The target is a DUF4242 domain-containing protein from a Gemmatimonadales bacterium.

Target sequence: MADVILERSFDPPLTDELLTELTHRFSPCLDRNGVRWIRSHLSKDRRRLICHFQAPDAGALRSALRQARIEHERVWSSRILEP

Starting nanobody, numbered sequentially along the chain: EVQLQASGGGFVQPGGSLRLSCAASGSTDLMNVVGWFRQAPGKEREFVSAIISRKGTASYYADSVKGRFTISRDNSKNTVYLQMNSLRAEDTATYYCAPYDGVSRYSKYDYWGQGTQVTVSS

Folding the sequences together gives this model.
């Protein structure tokens, strides 16, 4: 399993209604690809979203995004660095 | 792979009206949040409008079409419409509908379908 980062930008800002609908659409695609959602950080202006997933690799997350028809700015594999 | 298909385009004089329809090629939850986009020759595809609620009550519009275009949903037919009024020459484009995800720019994924041509005679 790898730690994979998803970056998204929103204009107009991300509303709770859209977030709810996208989450409903994305969840089954995440499950099908063996991807587990760990946490996300939404900027206070609601324009930037950074999501952390655990997945077999970055390709698995990209497949889930494609199946859910969700675009991304960037997807990349990461290492966790602790203080 | 299911795609959303736009229809209802045509030739119209300035000031005229058209209604476009968006439907899926099969049963799908992708119709819950739908966006309309357009592309004129030599230009980038641009956002027009989106419906962002399963009940069809929340919508977004590009500034260039506010007050002239209305997006709506008929849940009994699982169809999204774009009513275009007061059409102008600059509205001439191929119109596409696609699952909307909060992005006003193009996807890396090619799921746009053929689109429907709207031509406003100048």
């Amino acid at each position: 399993m790898a730690d994979v980062i998803l970056e998204r930008s929103f204009d107009p800002p991300l509303t709770d209604e859209l977030l709810t609908e996208l989450t409903h659409r994305f969840s089954p695609c995440l499950d099908r690809n063996g991807v587990r959602w760990i946490r996300s950080h939404l900027s206070k202006d609601r324009r930037r979203l950074i999501c952390h997933f655990q997945a077999p690799d970055a390709g698995a997350l990209r497949s889930a995004l494609r199946q859910a028809r969700i675009e991304h700015e960037r997807v990349w594999s990461s290492r966790i660095l602790e203080p | 792979e299911v795609q959303l298909q736009a229809s209802g385009g045509g030739f119209v004089q300035p000031g005229g009206s058209l209604r476009l329809s968006c439907a899926a090629s099969g049963s799908t939850d992708l119709m819950n949040v739908v966006g309309w986009f357009r592309q004129a020759p030599g230009k980038e595809r641009e956002f027009v409008s989106a419906i962002i609620s399963r009940k069809g009550t929340a919508s977004y519009y590009a500034d260039s079409v506010k007050g002239r275009f209305t997006i709506s949903r008929d849940n009994s037919k699982n169809t999204v419409y774009l009513q275009m009024n007061s059409l102008r020459a600059e509205d001439t484009a191929t119109y596409y509908c696609a699952p909307y995800d909060g992005v006003s720019r193009y996807s890396k994924y090619d799921y746009w379908g053929q689109g429907t041509q709207v031509t406003v005679s100048s």

Nothing here has been tested at the bench; all structures and effects on binding are computed predictions.

The first candidate, arginine 105 to lysine in the binder's CDR3, shows essentially unchanged predicted binding. Neither positive side chain makes steady contact with the target, and the starting design remains the incumbent.

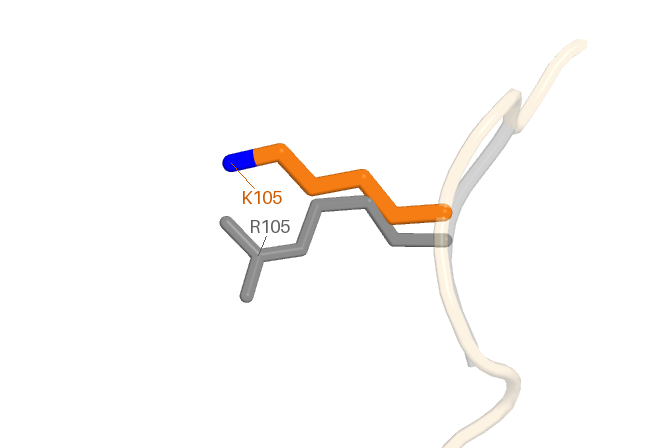
Arginine 105 to lysine, with the old side chain gray and the new one orange; target residues are blue in close-ups, but none is near enough here. Here and below, any dashes link polar atoms that lie close in one sampled model; the discussion ignores those that don't recur across predictions.

With serine 53 to alanine in CDR2, predicted binding is weaker than for the incumbent. The serine only grazes target Glu21, and alanine loses even that. Binder Ile52 gains packing while binder Tyr60 leaves target Pro12, a mixed shift that does not clearly explain the loss. Serine stays.

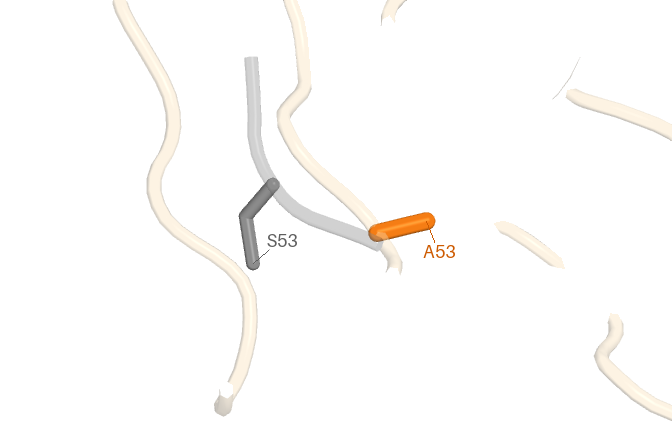
Serine 53 to alanine, with no target residue in range.

Together, aspartate 101 to phenylalanine, tyrosine 106 to tryptophan, tyrosine 109 to phenylalanine and tyrosine 111 to histidine greatly destabilize the modelled complex. This CDR3 candidate has no reliable pose and is dropped. Losing Asp101's salt bridge to target Arg8 and hydrogen bond to the target's Glu71 backbone is a plausible cause, though no mutation is isolated.

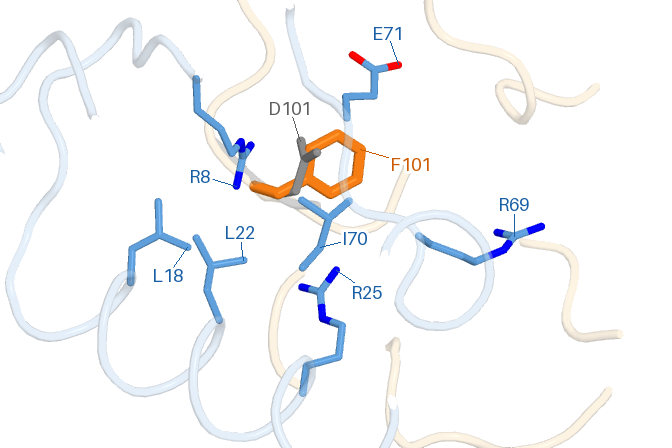
Aspartate 101 to phenylalanine among target residues including Arg8, Ile70 and Glu71.

The candidate combining glycine 102 to asparagine, valine 103 to isoleucine, serine 107 to proline and tyrosine 109 to phenylalanine shows greatly reduced predicted binding. It cannot be placed confidently and is set aside. Larger residues may crowd the target around Ser9 to Asp11, and proline cannot donate Ser107's hydrogen bonds to target Glu71.

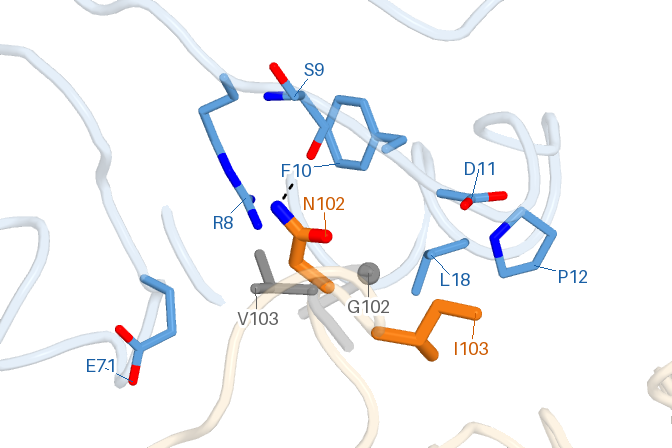
Glycine 102 to asparagine and valine 103 to isoleucine near target Arg8 through Pro12.

With tyrosine 100 to tryptophan in CDR3, predicted binding is stronger, giving a new incumbent. The backbone hydrogen bond to target Arg25 survives, packing on target Leu18 drops away, and binder Ile52 gains target Glu17. The larger ring may reseat the binder slightly, but the contacts offer no clear explanation.

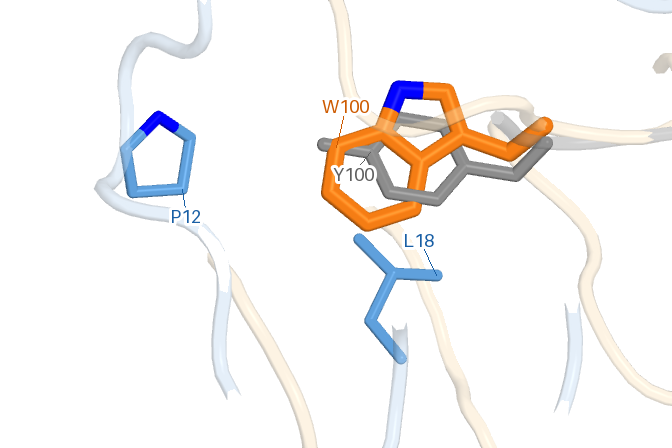
Tyrosine 100 to tryptophan beside target Pro12 and Leu18.

Valine 103 to glycine with serine 104 to threonine stabilizes the modelled complex, and both carry forward. Position 103 now brushes only target Arg8, while position 104 exchanges a hydrogen bond to the target's Asp11 backbone for a light touch. Since contacts diminish, the benefit may lie in how glycine lets CDR3 bend, though neither mutation is tested alone.

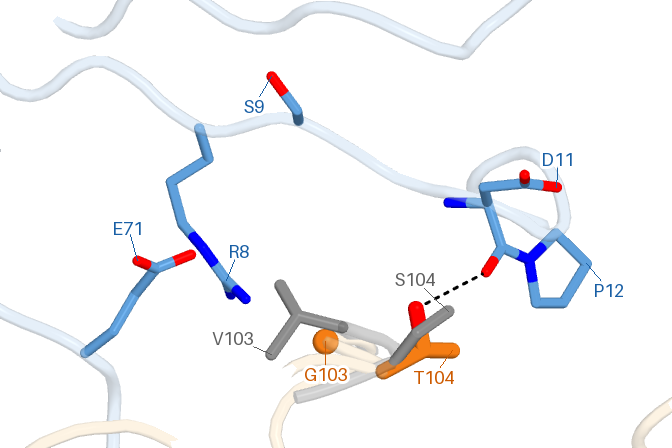
Valine 103 to glycine and serine 104 to threonine near target Arg8, Ser9 and Asp11.

The glycine 102 to arginine candidate shows far poorer predicted binding and is discarded. Glycine lies lightly against target Arg8, Phe10 and Leu18, whereas arginine yields no trustworthy pose. As with the earlier asparagine, the likely problem is lack of room for a side chain.

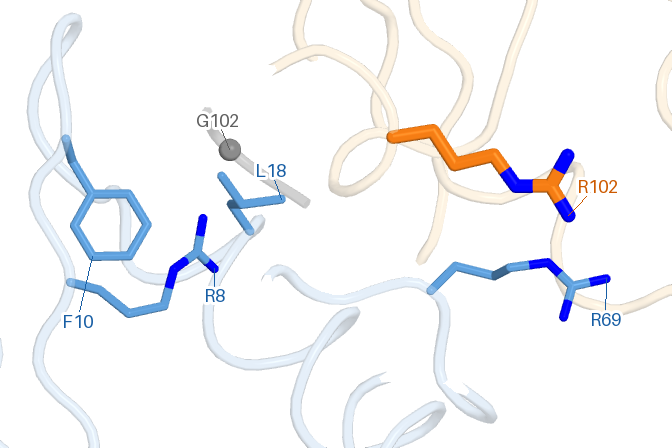
Glycine 102 to arginine, overlaid on the earlier pose, with target Arg8, Phe10, Leu18 and Arg69.

With arginine 105 to glutamine, predicted binding is stronger, and this candidate becomes the incumbent. Glutamine packs against target Glu71, where neither arginine nor lysine held a contact. Binder Thr104 also settles onto target Ser9 and Phe10, forming a hydrogen bond between its backbone and Ser9's. The shorter, neutral side chain seems to let the loop lie closer, although binder Tyr60 loses target Pro12.

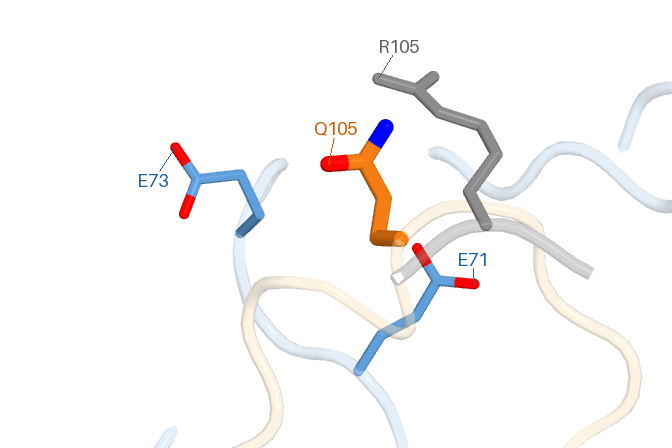
Arginine 105 to glutamine near target Glu71 and Glu73, with the old binder overlaid on the new pose.

Threonine 104 to glutamate with tyrosine 111 to leucine destabilizes the modelled complex, so neither is kept. Glutamate gives up threonine's backbone pairing and packing and brings a negative charge near target Asp11, probably a repulsive arrangement. Leucine loses tyrosine's hold on target Arg69, and binder Gln105 leaves target Glu71.

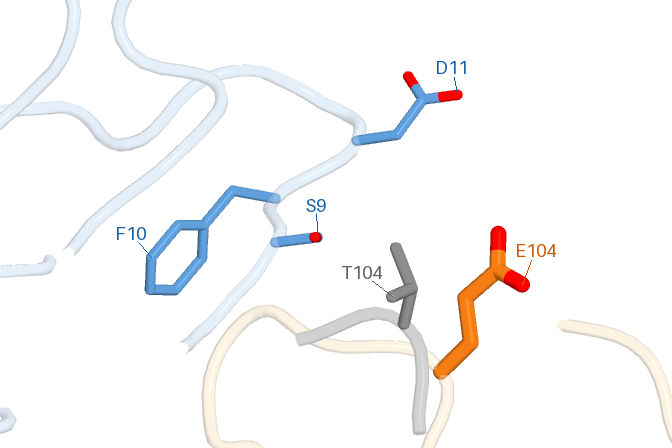
Threonine 104 to glutamate beside target Ser9, Phe10 and Asp11.

The candidate pairing proline 99 to arginine with tyrosine 111 to isoleucine shows sharply reduced predicted binding. Both original CDR3 residues rest on target Arg69; without them the pose is uncertain. Added bulk and positive charge beside that arginine could be responsible. The incumbent stands.

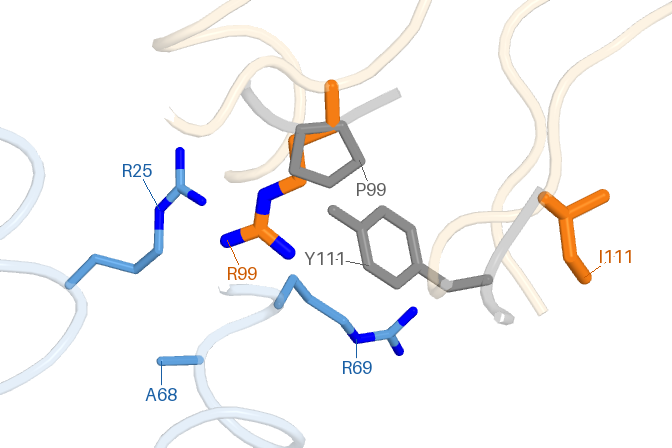
Proline 99 to arginine and tyrosine 111 to isoleucine near target Arg25, Ala68 and Arg69.

With proline 99 to tryptophan alone, predicted binding is much weaker than for the incumbent. Again no dependable pose emerges, this time without added charge. Proline stays, probably suiting the site because it fits compactly against target Arg69 and constrains the base of CDR3.

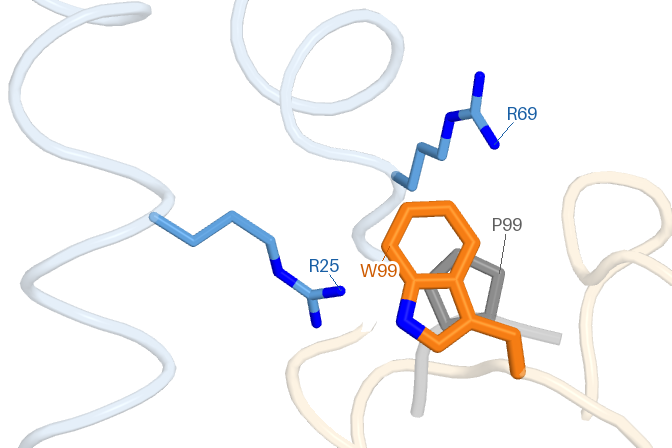
Proline 99 to tryptophan beside target Arg25 and Arg69.

Threonine 104 to asparagine destabilizes the modelled complex and is not retained. Asparagine hydrogen-bonds to the target's Asp11 backbone but surrenders the pairing with Ser9 and the packing along Ser9 to Asp11. Binder Gln105 again loses target Glu71, suggesting that threonine's small, branched side chain helps seat this whole stretch.

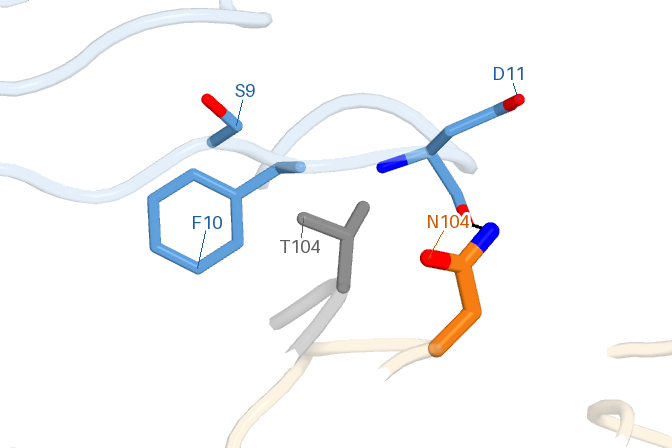
Threonine 104 to asparagine against target Ser9, Phe10 and Asp11.

The candidate with arginine 54 to tyrosine, glycine 103 to threonine, aspartate 110 to threonine and tyrosine 111 to leucine shows reduced predicted binding and is dropped. In CDR2, Tyr54 spreads over target Thr20, Glu21 and His24. In CDR3, however, the salt bridge from Asp110 to target Arg66 disappears, Leu111 scarcely reaches target Arg69, and Thr104 separates from target Ser9. These losses may outweigh the extra packing.

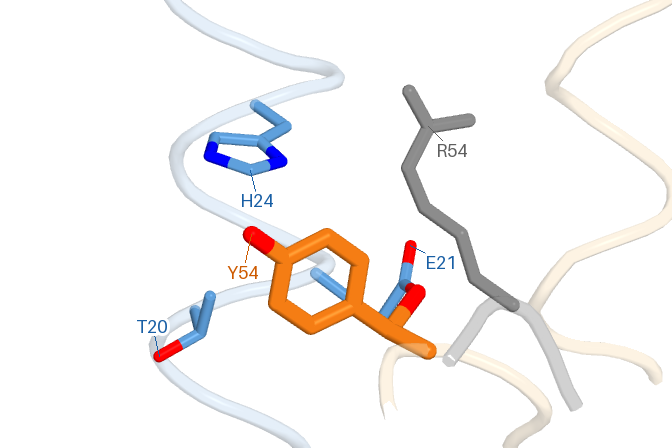
Arginine 54 to tyrosine beside target Thr20, Glu21 and His24.

With tyrosine 111 to asparagine, predicted binding is about the same, and the incumbent is unchanged. Packing and a hydrogen bond with target Arg69 shrink to a glancing contact, and binder Glu1 loses its salt bridge to target Arg66. The tyrosine thus appears dispensable, hinting that earlier losses involving it owe more to the accompanying mutations.

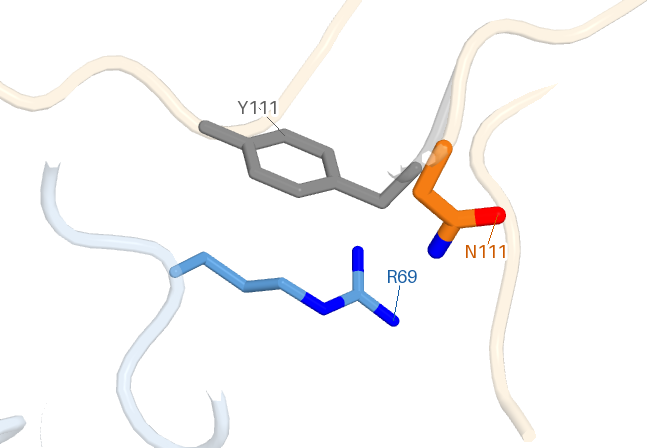
Tyrosine 111 to asparagine beside target Arg69.

Combining tryptophan 100 to tyrosine, threonine 104 to glycine, glutamine 105 to arginine and lysine 108 to aspartate destabilizes the modelled complex. Positions 104 and 105 lose all steady target contact, which may be the main cost. Tyr100 keeps target Leu18 but lacks the contact tryptophan now makes with Pro12, and position 108 remains peripheral. None carries forward.

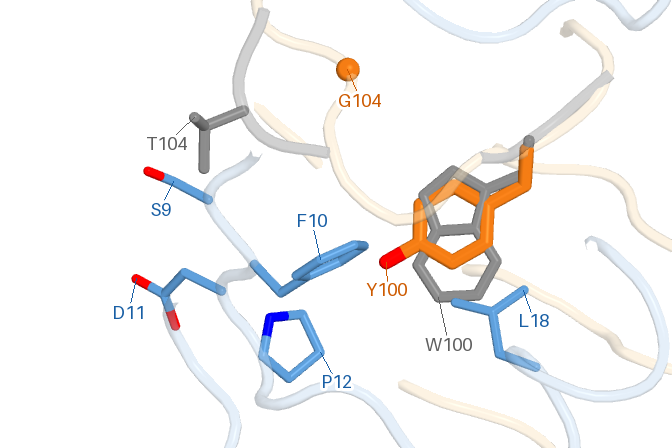
Tryptophan 100 to tyrosine and threonine 104 to glycine near target Ser9 through Pro12 and Leu18.

The candidate with valine 33 to glutamine, tryptophan 100 to tyrosine, serine 107 to arginine and tyrosine 109 to glutamine shows improved predicted binding and replaces the incumbent. In CDR1, Gln33 keeps valine's packing on target Glu21 and adds hydrogen bonds to Glu21 and Arg25, a sensible match for a charged helix face. Tyr100 relinquishes target Pro12, which framework Phe47 picks up. Arg107 makes no lasting contact, and Gln109 only skims target Glu71. Gln33 is a plausible contributor, but its effect is not isolated.

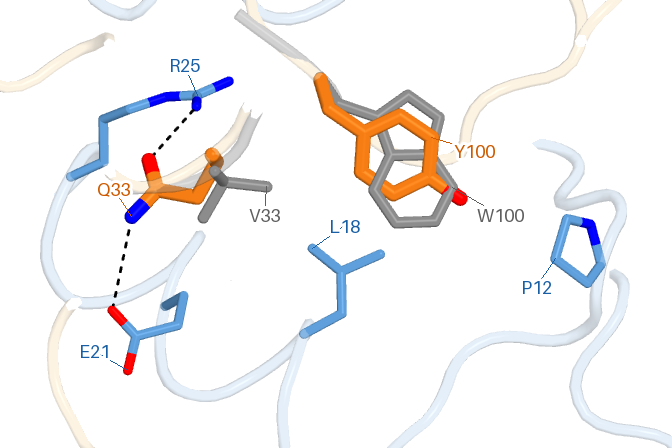
Tryptophan 100 to tyrosine and valine 33 to glutamine with target Pro12, Leu18, Glu21 and Arg25.

This is the best design overall, with a confidently modelled interface and far better predicted binding than the start. It differs by Gln33, Gly103, Thr104, Gln105, Arg107 and Gln109.

Final sequence: EVQLQASGGGFVQPGGSLRLSCAASGSTDLMNQVGWFRQAPGKEREFVSAIISRKGTASYYADSVKGRFTISRDNSKNTVYLQMNSLRAEDTATYYCAPYDGGTQYRKQDYWGQGTQVTVSS

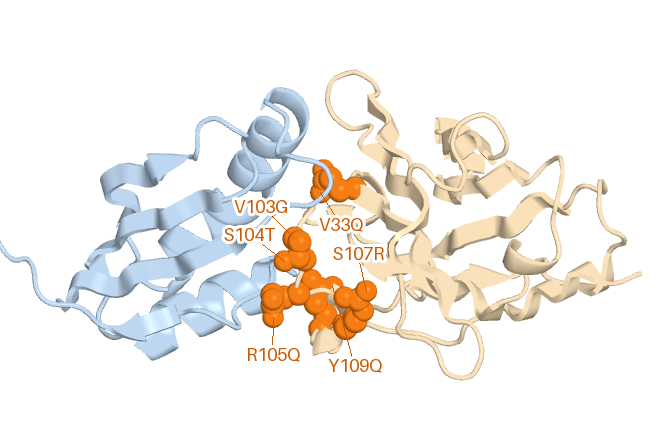
The final complex, target pale blue and binder pale orange, with side chains that differ from the start as orange spheres.

The predictions favor a compact CDR3 lying close to target Arg8 through Asp11. In the binder, that means proline at 99 against target Arg69, an aromatic ring at 100 near target Leu18, aspartate at 101 for target Arg8, and glycine at 102 and probably 103. Threonine at 104 pairs with the target's Ser9 backbone when neutral glutamine at 105 rests on target Glu71.

Around this core, the favored design meets target Glu21 and Arg25 with polar Gln33, and Glu21 also with Arg54. It keeps Ser53, uses Ile52 and Tyr60 for packing, and offers Asp110 to target Arg66, while position 111 tolerates at least asparagine. The predictions argue against bulk at 99 or 102, negative charge near target Asp11, and trading Thr104's close fit for a lone hydrogen bond.